Biochemist: The target is an actinomycete transglycosylase SLT domain-containing protein, possibly just one domain of it, and the binder is a nanobody.

Target: MVALSNVRFSKHNDDVRSTQDALIAAGFSIPQGATGVFDDQTRAAYAAWQRKLGFTDKQADGFPGCASLTKLGHQAGFEVACRHPGAIATDVVRFVKNTNVPKSEATAQGFAVTACEMTGAPPTWVTGVKNRANLLTLMFRESSFNANAVNTADVNAEGPVQVDGARFNCSRGYAQVTAETFAENHQEGTSEHIYDPVANISAAINYIWRRYGDISRVQQANPNRPPHPY

Starting nanobody: QVQLVESGGGLVQPGGSLRLSCVASGFTLSSNTLNWFRQAPGKEREFVAGVIWSVDYAYYADSVKGRFTVSRDDAKNTVYLQMNSLKPEDTGVYYCKRFNYELGEFLWGQGTQVTVSS

The predicted pose of the binder on its target:
């Protein structure tokens, strides 16, 4: 059994190793071999696999999806678990705001560190020497480090009004995730409350891995580029 | 040299209490996050509780909320984890872990064993 959630950029585990072995057996080059680390060489090999399957351009980006990994598993003799193991139903999501969470970068960084540890994101997402760390840049641009932030100005927000006064799918919290994104990318062991700092940031990390593969590819998280919705 | 030393673990019956200590040396708490983690045999490390000392904010895993409390003694440069209403699933090695905001570095303690068994 190979879990799709374990086969992500920068992850180090046996599911990555099994994926690398399968790519090599299928004739795709990973010069350093099946190291168990999903690195740029593994990403390039995976993109070549996706192109062999007929994916094009944006779909052949080297980031595993359920369809491509399942087909690789059929060829290599492993099953794939596609559902994110911490995912919750949307009706489980709770909309109670935090009490007494200061609007400061130091507070936000402490929560971001914990979220990285719970999701397995590398420390480089939350460390910065001369510039704000990528994850902190994202959080600042999304919420100004307000753990209770909610975007009620989006005219396209859908769903019934929740106890916080905003429609179901309004963006909420440090990373401005929607209830659907939060539920789908929910981190096991974190709160069901969308405003919970660790749960909110963790869901955003899992979403970034799923959508972009790495935070370095998220313009909203790049302090050297202008803001852009992620 | 920068160090974290945990203590206070032991064998306790279900429903009992323990207080763990994490003694820090070589740094001040104001520039750091200290988190408590635990690891049961054959399982991955999991978050237990954390605190952001610059703003005196504590947070807890859902599995321990209402049962565990983090506190500190600045004079002793020590962080405590008070564990009440202990359950067998709380069994494991408990670690404190420091993250230094300015250096971007982690430091683990050596851990202290907690065993909850009837």
């Amino acid at each position: 059994m190979v879990a799709l959630s374990n086969v992500r950029f920068s992850k180090h585990n046996d599911d990555v190793r099994s994926t690398q072995d399968a790519l090599i057996a299928a004739g795709f080059s990973i010069p350093q071999g099946a190291t168990g680390v999903f690195d740029d060489q593994t990403r390039a090999a995976y993109a070549a696999w996706q192109r062999k399957l007929g994916f094009t351009d944006k779909q052949a980006d080297g980031f595993p999806g359920c369809a491509s990994l399942t087909k690789l598993g059929h060829q290599a003799g492993f099953e794939v678990a596609c559902r994110h193991p911490g995912a919750i139903a949307t009706d489980v999501v709770r909309f109670v705001k935090n009490t007494n969470v200061p609007k400061s970068e130091a507070t936000a960084q402490g929560f971001a560190v914990t979220a990285c540890e719970m999701t397995g994101a590398p420390p480089t997402w939350v460390t910065g020497v001369k510039n704000r760390a990528n994850l902190l840049t994202l959080m600042f641009r999304e919420s100004s480090f307000n753990a209770n932030a909610v975007n009620t100005a989006d005219v396209n927000a859908e769903g019934p009004v929740q106890v916080d006064g905003a429609r179901f799918n309004c963006s909420r919290g440090y990373a401005q995730v929607t209830a659907e994104t939060f539920a789908e990318n929910h981190q096991e062991g974190t709160s069901e409350h969308i405003y919970d700092p660790v749960a909110n940031i963790s869901a955003a990390i899992n979403y970034i891995w799923r959508r972009y593969g790495d935070i370095s590819r998220v313009q909203q998280a790049n302090p050297n580029r202008p803001p852009h919705p992620y | 040299q920068v160090q974290l030393v945990e203590s206070g673990g032991g064998l306790v019956q279900p429903g009992g209490s323990l207080r763990l200590s994490c003694v820090a040396s070589g740094f001040t708490l104001s520039s750091n996050t200290l988190n408590w983690f635990r690891q049961a045999p054959g399982k991955e490390r999991e978050f237990v509780a954390g605190v952001i000392w610059s703003v005196d904010y504590a947070y807890y895993a859902d599995s321990v909320k209402g049962r565990f409390t983090v506190s500190r003694d600045d004079a002793k440069n020590t962080v405590y984890l008070q564990m009440n209403s202990l359950k067998p699933e709380d069994t494991g090695v408990y670690y404190c872990k420091r993250f230094n905001y300015e250096l971007g570095e982690f430091l683990w303690g050596q851990g202290t064993q907690v065993t909850v068994s009837s």

How does it sit?

Structural biologist: All structures and binding changes here are computed predictions, not observations. Numbering is sequential, not by an antibody scheme. The nanobody covers a helical patch, with CDR2 around target G110 and F111, CDR3 around V113, and framework F37 and F47 against target E117 and M118.

Biochemist: Is the binder predicted to be weaker or stronger with Y57->H + F106->D?

Structural biologist: Much weaker, with no reliable pose. Binder Y57 normally covers target V101 and F111, while F106 covers V113 and P123. More polar replacements may suit these greasy surfaces poorly, but their effects are not separated.

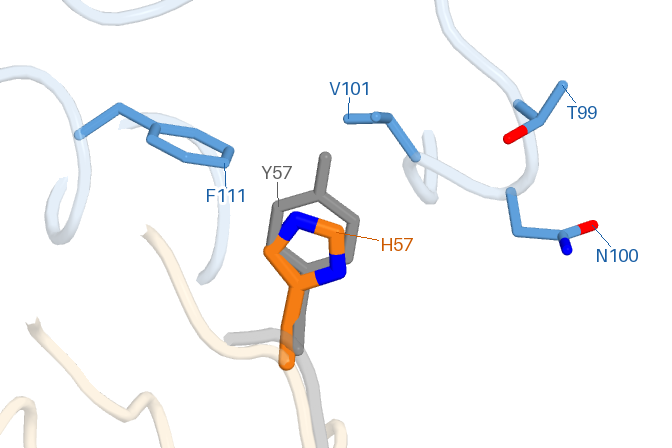
Y57->H overlaid on the earlier pose near target V101 and F111, with the old side chain gray, the new one orange and target residues blue. The close-ups each come from a single predicted structure, whose polar contacts are dashed; the discussion ignores those that don't recur across predictions.

Biochemist: Does the Y57->S mutant lose predicted affinity?

Structural biologist: Yes, a great deal, and its placement becomes uncertain. Serine keeps a hydroxyl but is probably too short to replace the ring against target V101 and F111.

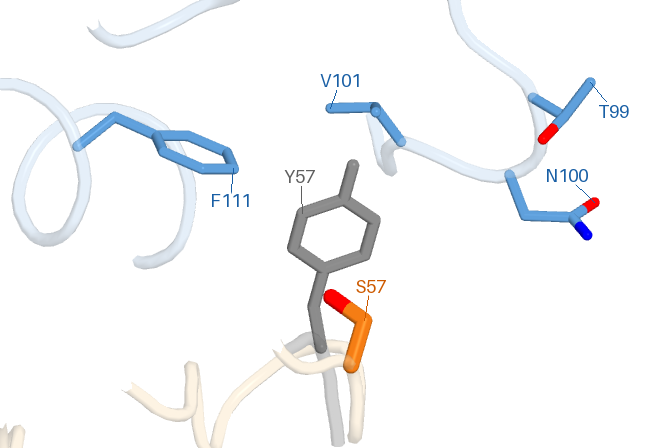
Y57->S overlaid on the earlier pose near target V101 and F111.

Biochemist: Is I52->Y + Y101->Q bad news for binding?

Structural biologist: Yes, predicted binding suffers badly, and no dependable pose emerges. Binder I52 fits against target T107, G110 and F111, where tyrosine may be too bulky. The substitution also removing the CDR3 ring from target Q109 and G110 could contribute.

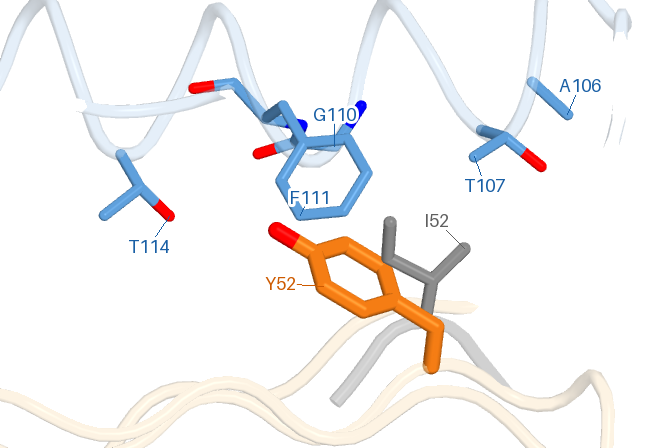
I52->Y overlaid on the earlier pose near target T107, G110 and F111.

Biochemist: After Y101->I, does predicted binding go down?

Structural biologist: No, it stays about level. Isoleucine keeps target Q109 but loses G110, while binder F99 gains P123 and V126, perhaps compensating. The starting design remains the current lead.

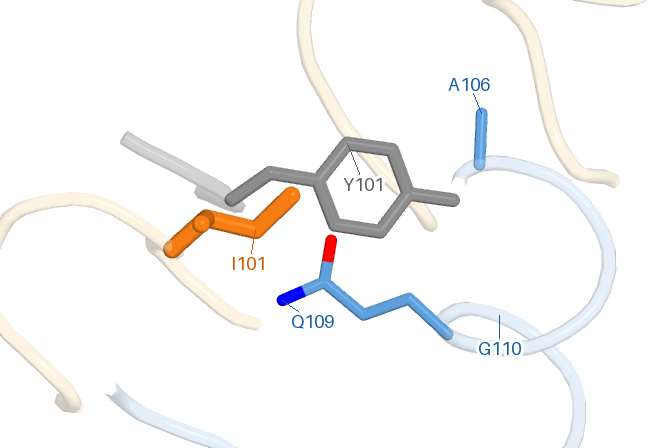
Y101->I beside target Q109 and G110.

Biochemist: Would you call I52->W + V55->H a stronger or weaker binder?

Structural biologist: Far weaker in the prediction, without a trustworthy pose. Tryptophan may crowd the helix at target G110, and histidine replaces a hydrophobic valine lying against target P102. Either could be responsible.

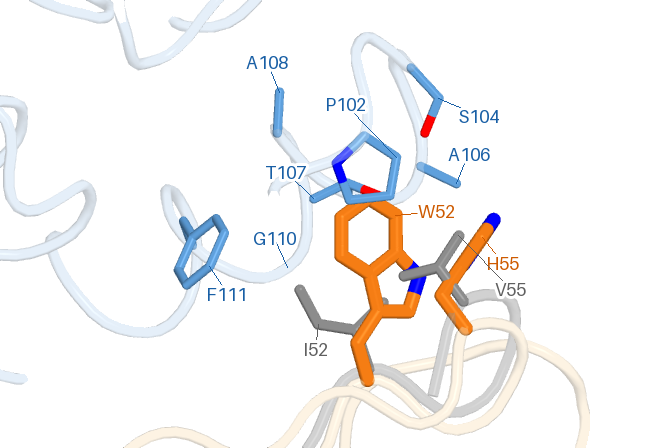
I52->W + V55->H overlaid on the earlier pose near target P102, T107 and G110.

Biochemist: Is K97->Y + F99->N neutral for binding?

Structural biologist: No, it is predicted to be very detrimental, leaving no convincing pose. Tyrosine cannot form the salt bridge from binder K97 to target E117, and asparagine removes a ring from target V113 and T127. Both losses plausibly matter.

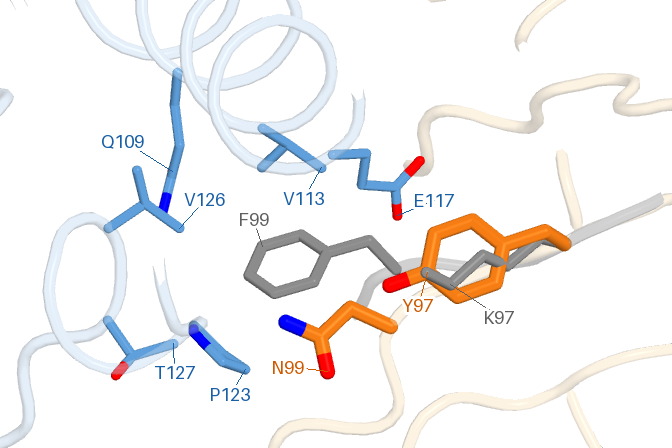
K97->Y + F99->N overlaid on the earlier pose near target V113, E117 and T127.

Biochemist: Weaker or stronger with Y101->L?

Structural biologist: Neither, as modelled. Leucine also keeps target Q109 and gives up G110, while binder F99 picks up P123. The tyrosine ring seems dispensable here.

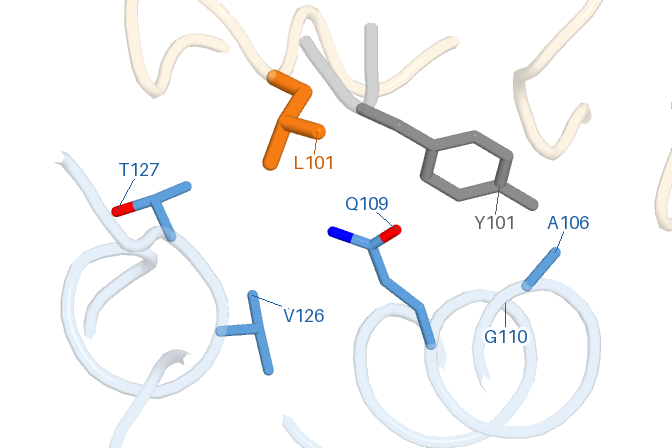
Y101->L beside target Q109 and G110.

Biochemist: Does G104->A + F106->Y lose affinity?

Structural biologist: No, it gains predicted affinity and becomes the current lead. Binder G104 only grazes target T127, whereas alanine rests on T124. Y106 keeps target P123 and trades V113 for E117. Binder N35 gains a hydrogen bond to E117, Y101 reaches V113, and F99 swaps T127 for P123. The patch may fit together better, though neither substitution can be credited alone.

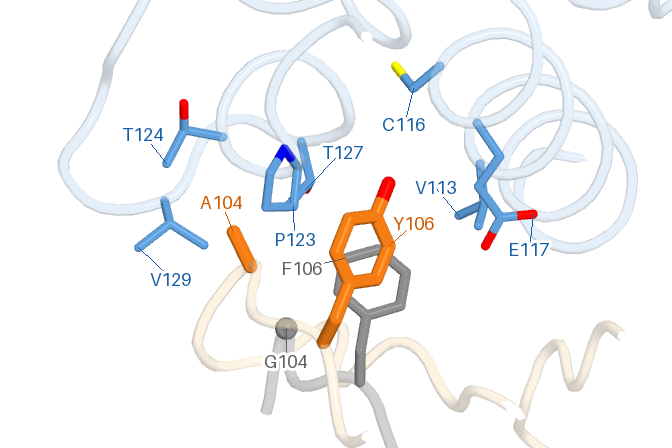
G104->A + F106->Y near target E117, P123 and T124.

Biochemist: Is Y106->I bad news on that background?

Structural biologist: Yes, predicted binding suffers greatly. Isoleucine keeps target P123 but loses E117. Binder Y101 leaves V113, while F99 and A104 settle against T127. The branched side chain may disturb CDR3, but the contacts do not explain so large a drop.

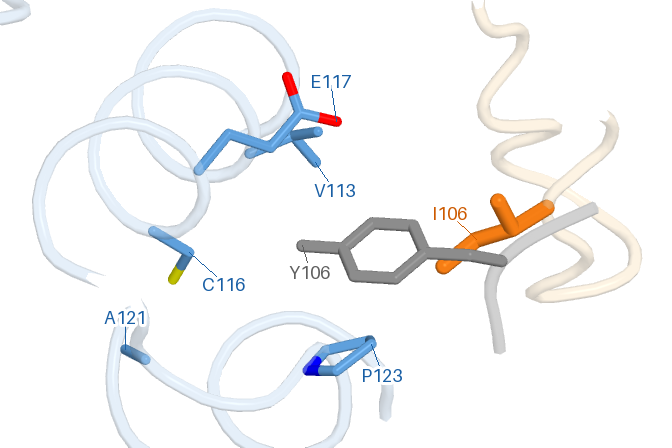
Y106->I near target E117 and P123.

Biochemist: After T33->F + Y101->P, does predicted binding go down?

Structural biologist: No, it goes up, making this the current lead. In CDR1, T33 touches target V113, while its replacement lies across Q109 and G110. P101 merely brushes Q109 and T127, where tyrosine packs against Q109 and V113. Glycine leaves room for a ring against the helix, so F33 may take over that role while proline stiffens CDR3. Their contributions remain unseparated.

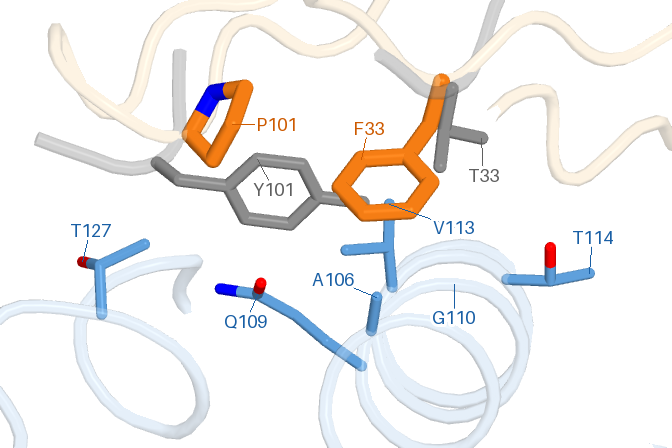
T33->F + Y101->P near target Q109, G110 and V113.

Biochemist: Would Y57->R + Y59->D make a stronger or weaker binder?

Structural biologist: A far weaker one by prediction, with no credible pose. In the current lead, Y57 covers target V101, P102 and F111. Binder Y59 packs against F111 and V198 and hydrogen-bonds to T114 and the G110 backbone. Charged replacements probably suit this largely nonpolar patch poorly.

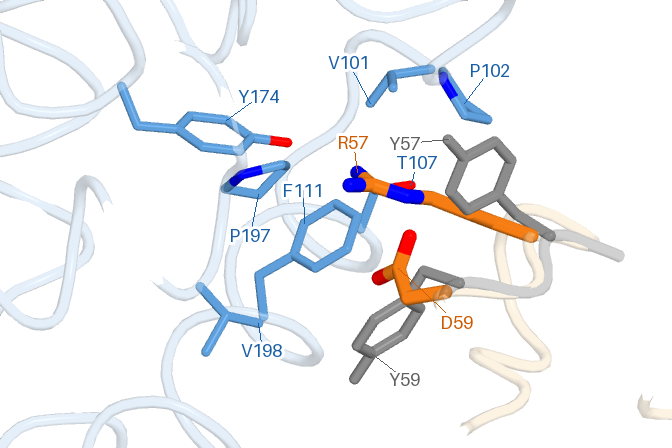
Y57->R + Y59->D overlaid on the earlier pose near target V101, F111 and V198.

Biochemist: Is K97->A neutral?

Structural biologist: No, it is detrimental to predicted binding. Alanine makes no lasting target contact, so the E117 salt bridge disappears, as does the hydrogen bond from binder N35 to E117. Binder Y106 gains V113, apparently not enough to make up for the missing charge pair.

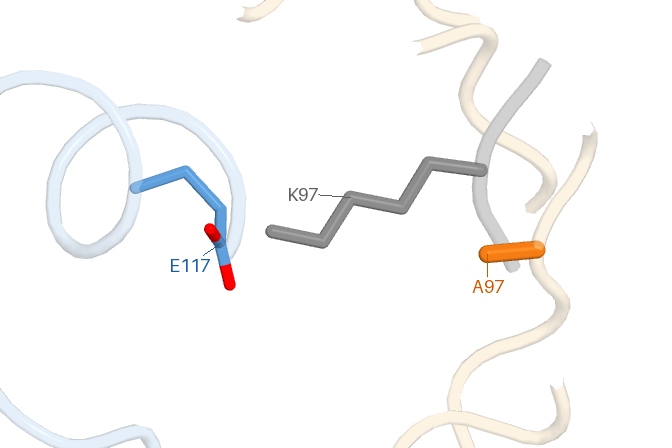
K97->A opposite target E117.

Biochemist: Weaker or stronger with I52->R + Y59->H?

Structural biologist: Much weaker, as computed. Arginine keeps target F111 and hydrogen-bonds to T114, but loses T107 and G110. Histidine retains none of the tyrosine's steady contacts, and binder F47 leaves T114. The new hydrogen bond seems a poor exchange for that network.

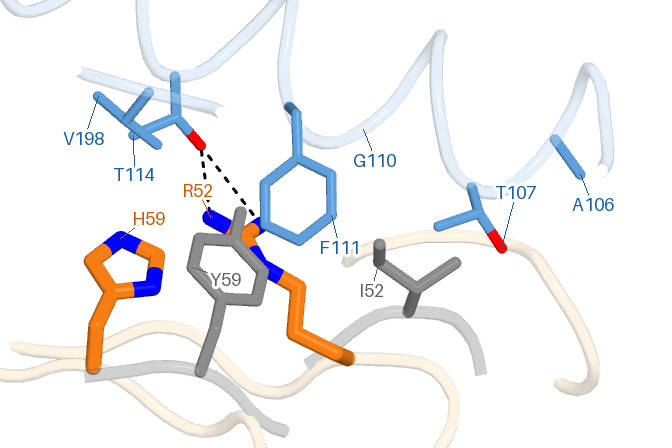
I52->R + Y59->H near target G110, F111 and T114.

Biochemist: Does Y106->S lose affinity?

Structural biologist: No, predicted affinity rises, and this becomes the current lead. Serine gives up target E117 and P123 and makes no persistent contact, and binder N35 loses its E117 hydrogen bond. However, framework W108 now packs against E117. A small residue may make room for it, which isoleucine might not, although the contacts leave the gain partly unexplained.

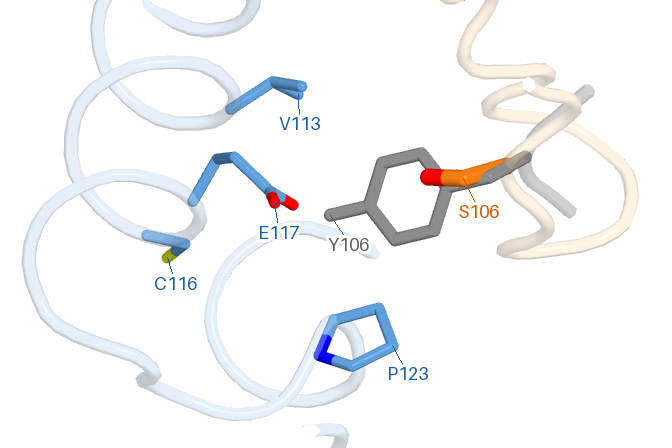
Y106->S near target E117 and P123.

Biochemist: Is I52->L bad news?

Structural biologist: Yes, predicted binding suffers severely. Leucine touches target T107 and G110 just as isoleucine does, yet binder Y59 loses its bond to the G110 backbone and W108 leaves E117. Different branching may be enough to shift the whole fit.

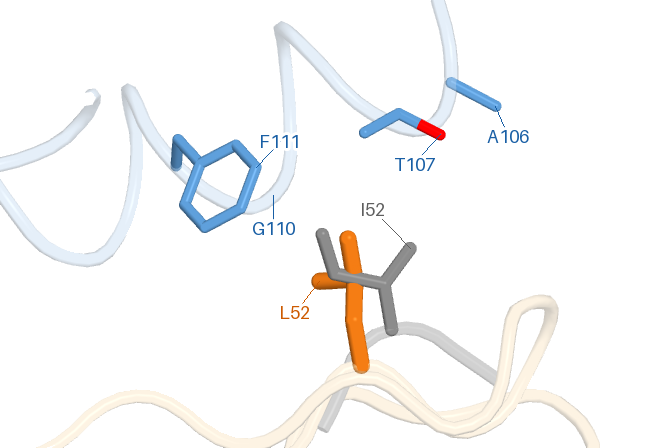
I52->L beside target T107 and G110.

Biochemist: After F99->L + A104->L, does predicted binding go down?

Structural biologist: Yes, steeply. Binder F99 spans target V113, P123, V126 and T127, while leucine keeps only V113. L104 loses alanine's contact with T127. Reduced coverage is a likely cause, but the blame cannot be divided.

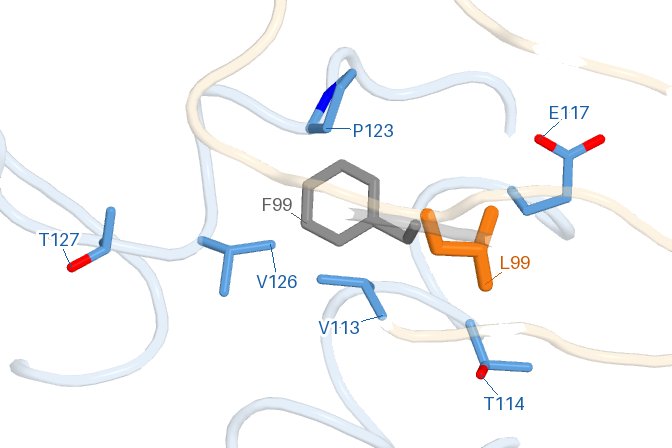
F99->L near target V113, P123, V126 and T127.

Biochemist: Which design comes out best overall?

Structural biologist: The one carrying T33->F + Y101->P + G104->A + F106->S relative to the start. Its predicted binding is far better, and its interface is modelled with confidence.

Final nanobody: QVQLVESGGGLVQPGGSLRLSCVASGFTLSSNFLNWFRQAPGKEREFVAGVIWSVDYAYYADSVKGRFTVSRDDAKNTVYLQMNSLKPEDTGVYYCKRFNPELAESLWGQGTQVTVSS

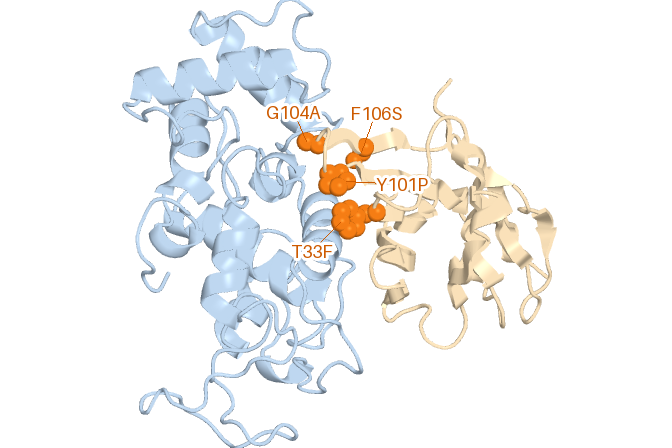
The final complex, with the target pale blue, the binder pale orange and side chains differing from the start as orange spheres.

Biochemist: What does this target want from a binder?

Structural biologist: The predictions favor hydrophobic cover along its helix, with a few well-placed polar partners. In CDR2, that means isoleucine at 52 against target T107 and G110, an aromatic at 57 over V101 and F111, and tyrosine at 59 bonding to G110 and T114. Binder N35 also bonds to T114, and target E117 favors a positive partner at binder 97, with F37 and W108 packed alongside.

They also favor phenylalanine at binder 33 and 99, covering target Q109 to V113 and P123 to T127, though the evidence comes from paired substitutions. Binder 101 tolerates isoleucine or leucine, or proline alongside F33, and small residues suit 104 and 106. The predictions argue against reshaping 52, shrinking 57, removing the charge at 97, placing isoleucine at 106, or exchanging the CDR2 tyrosines for charged residues.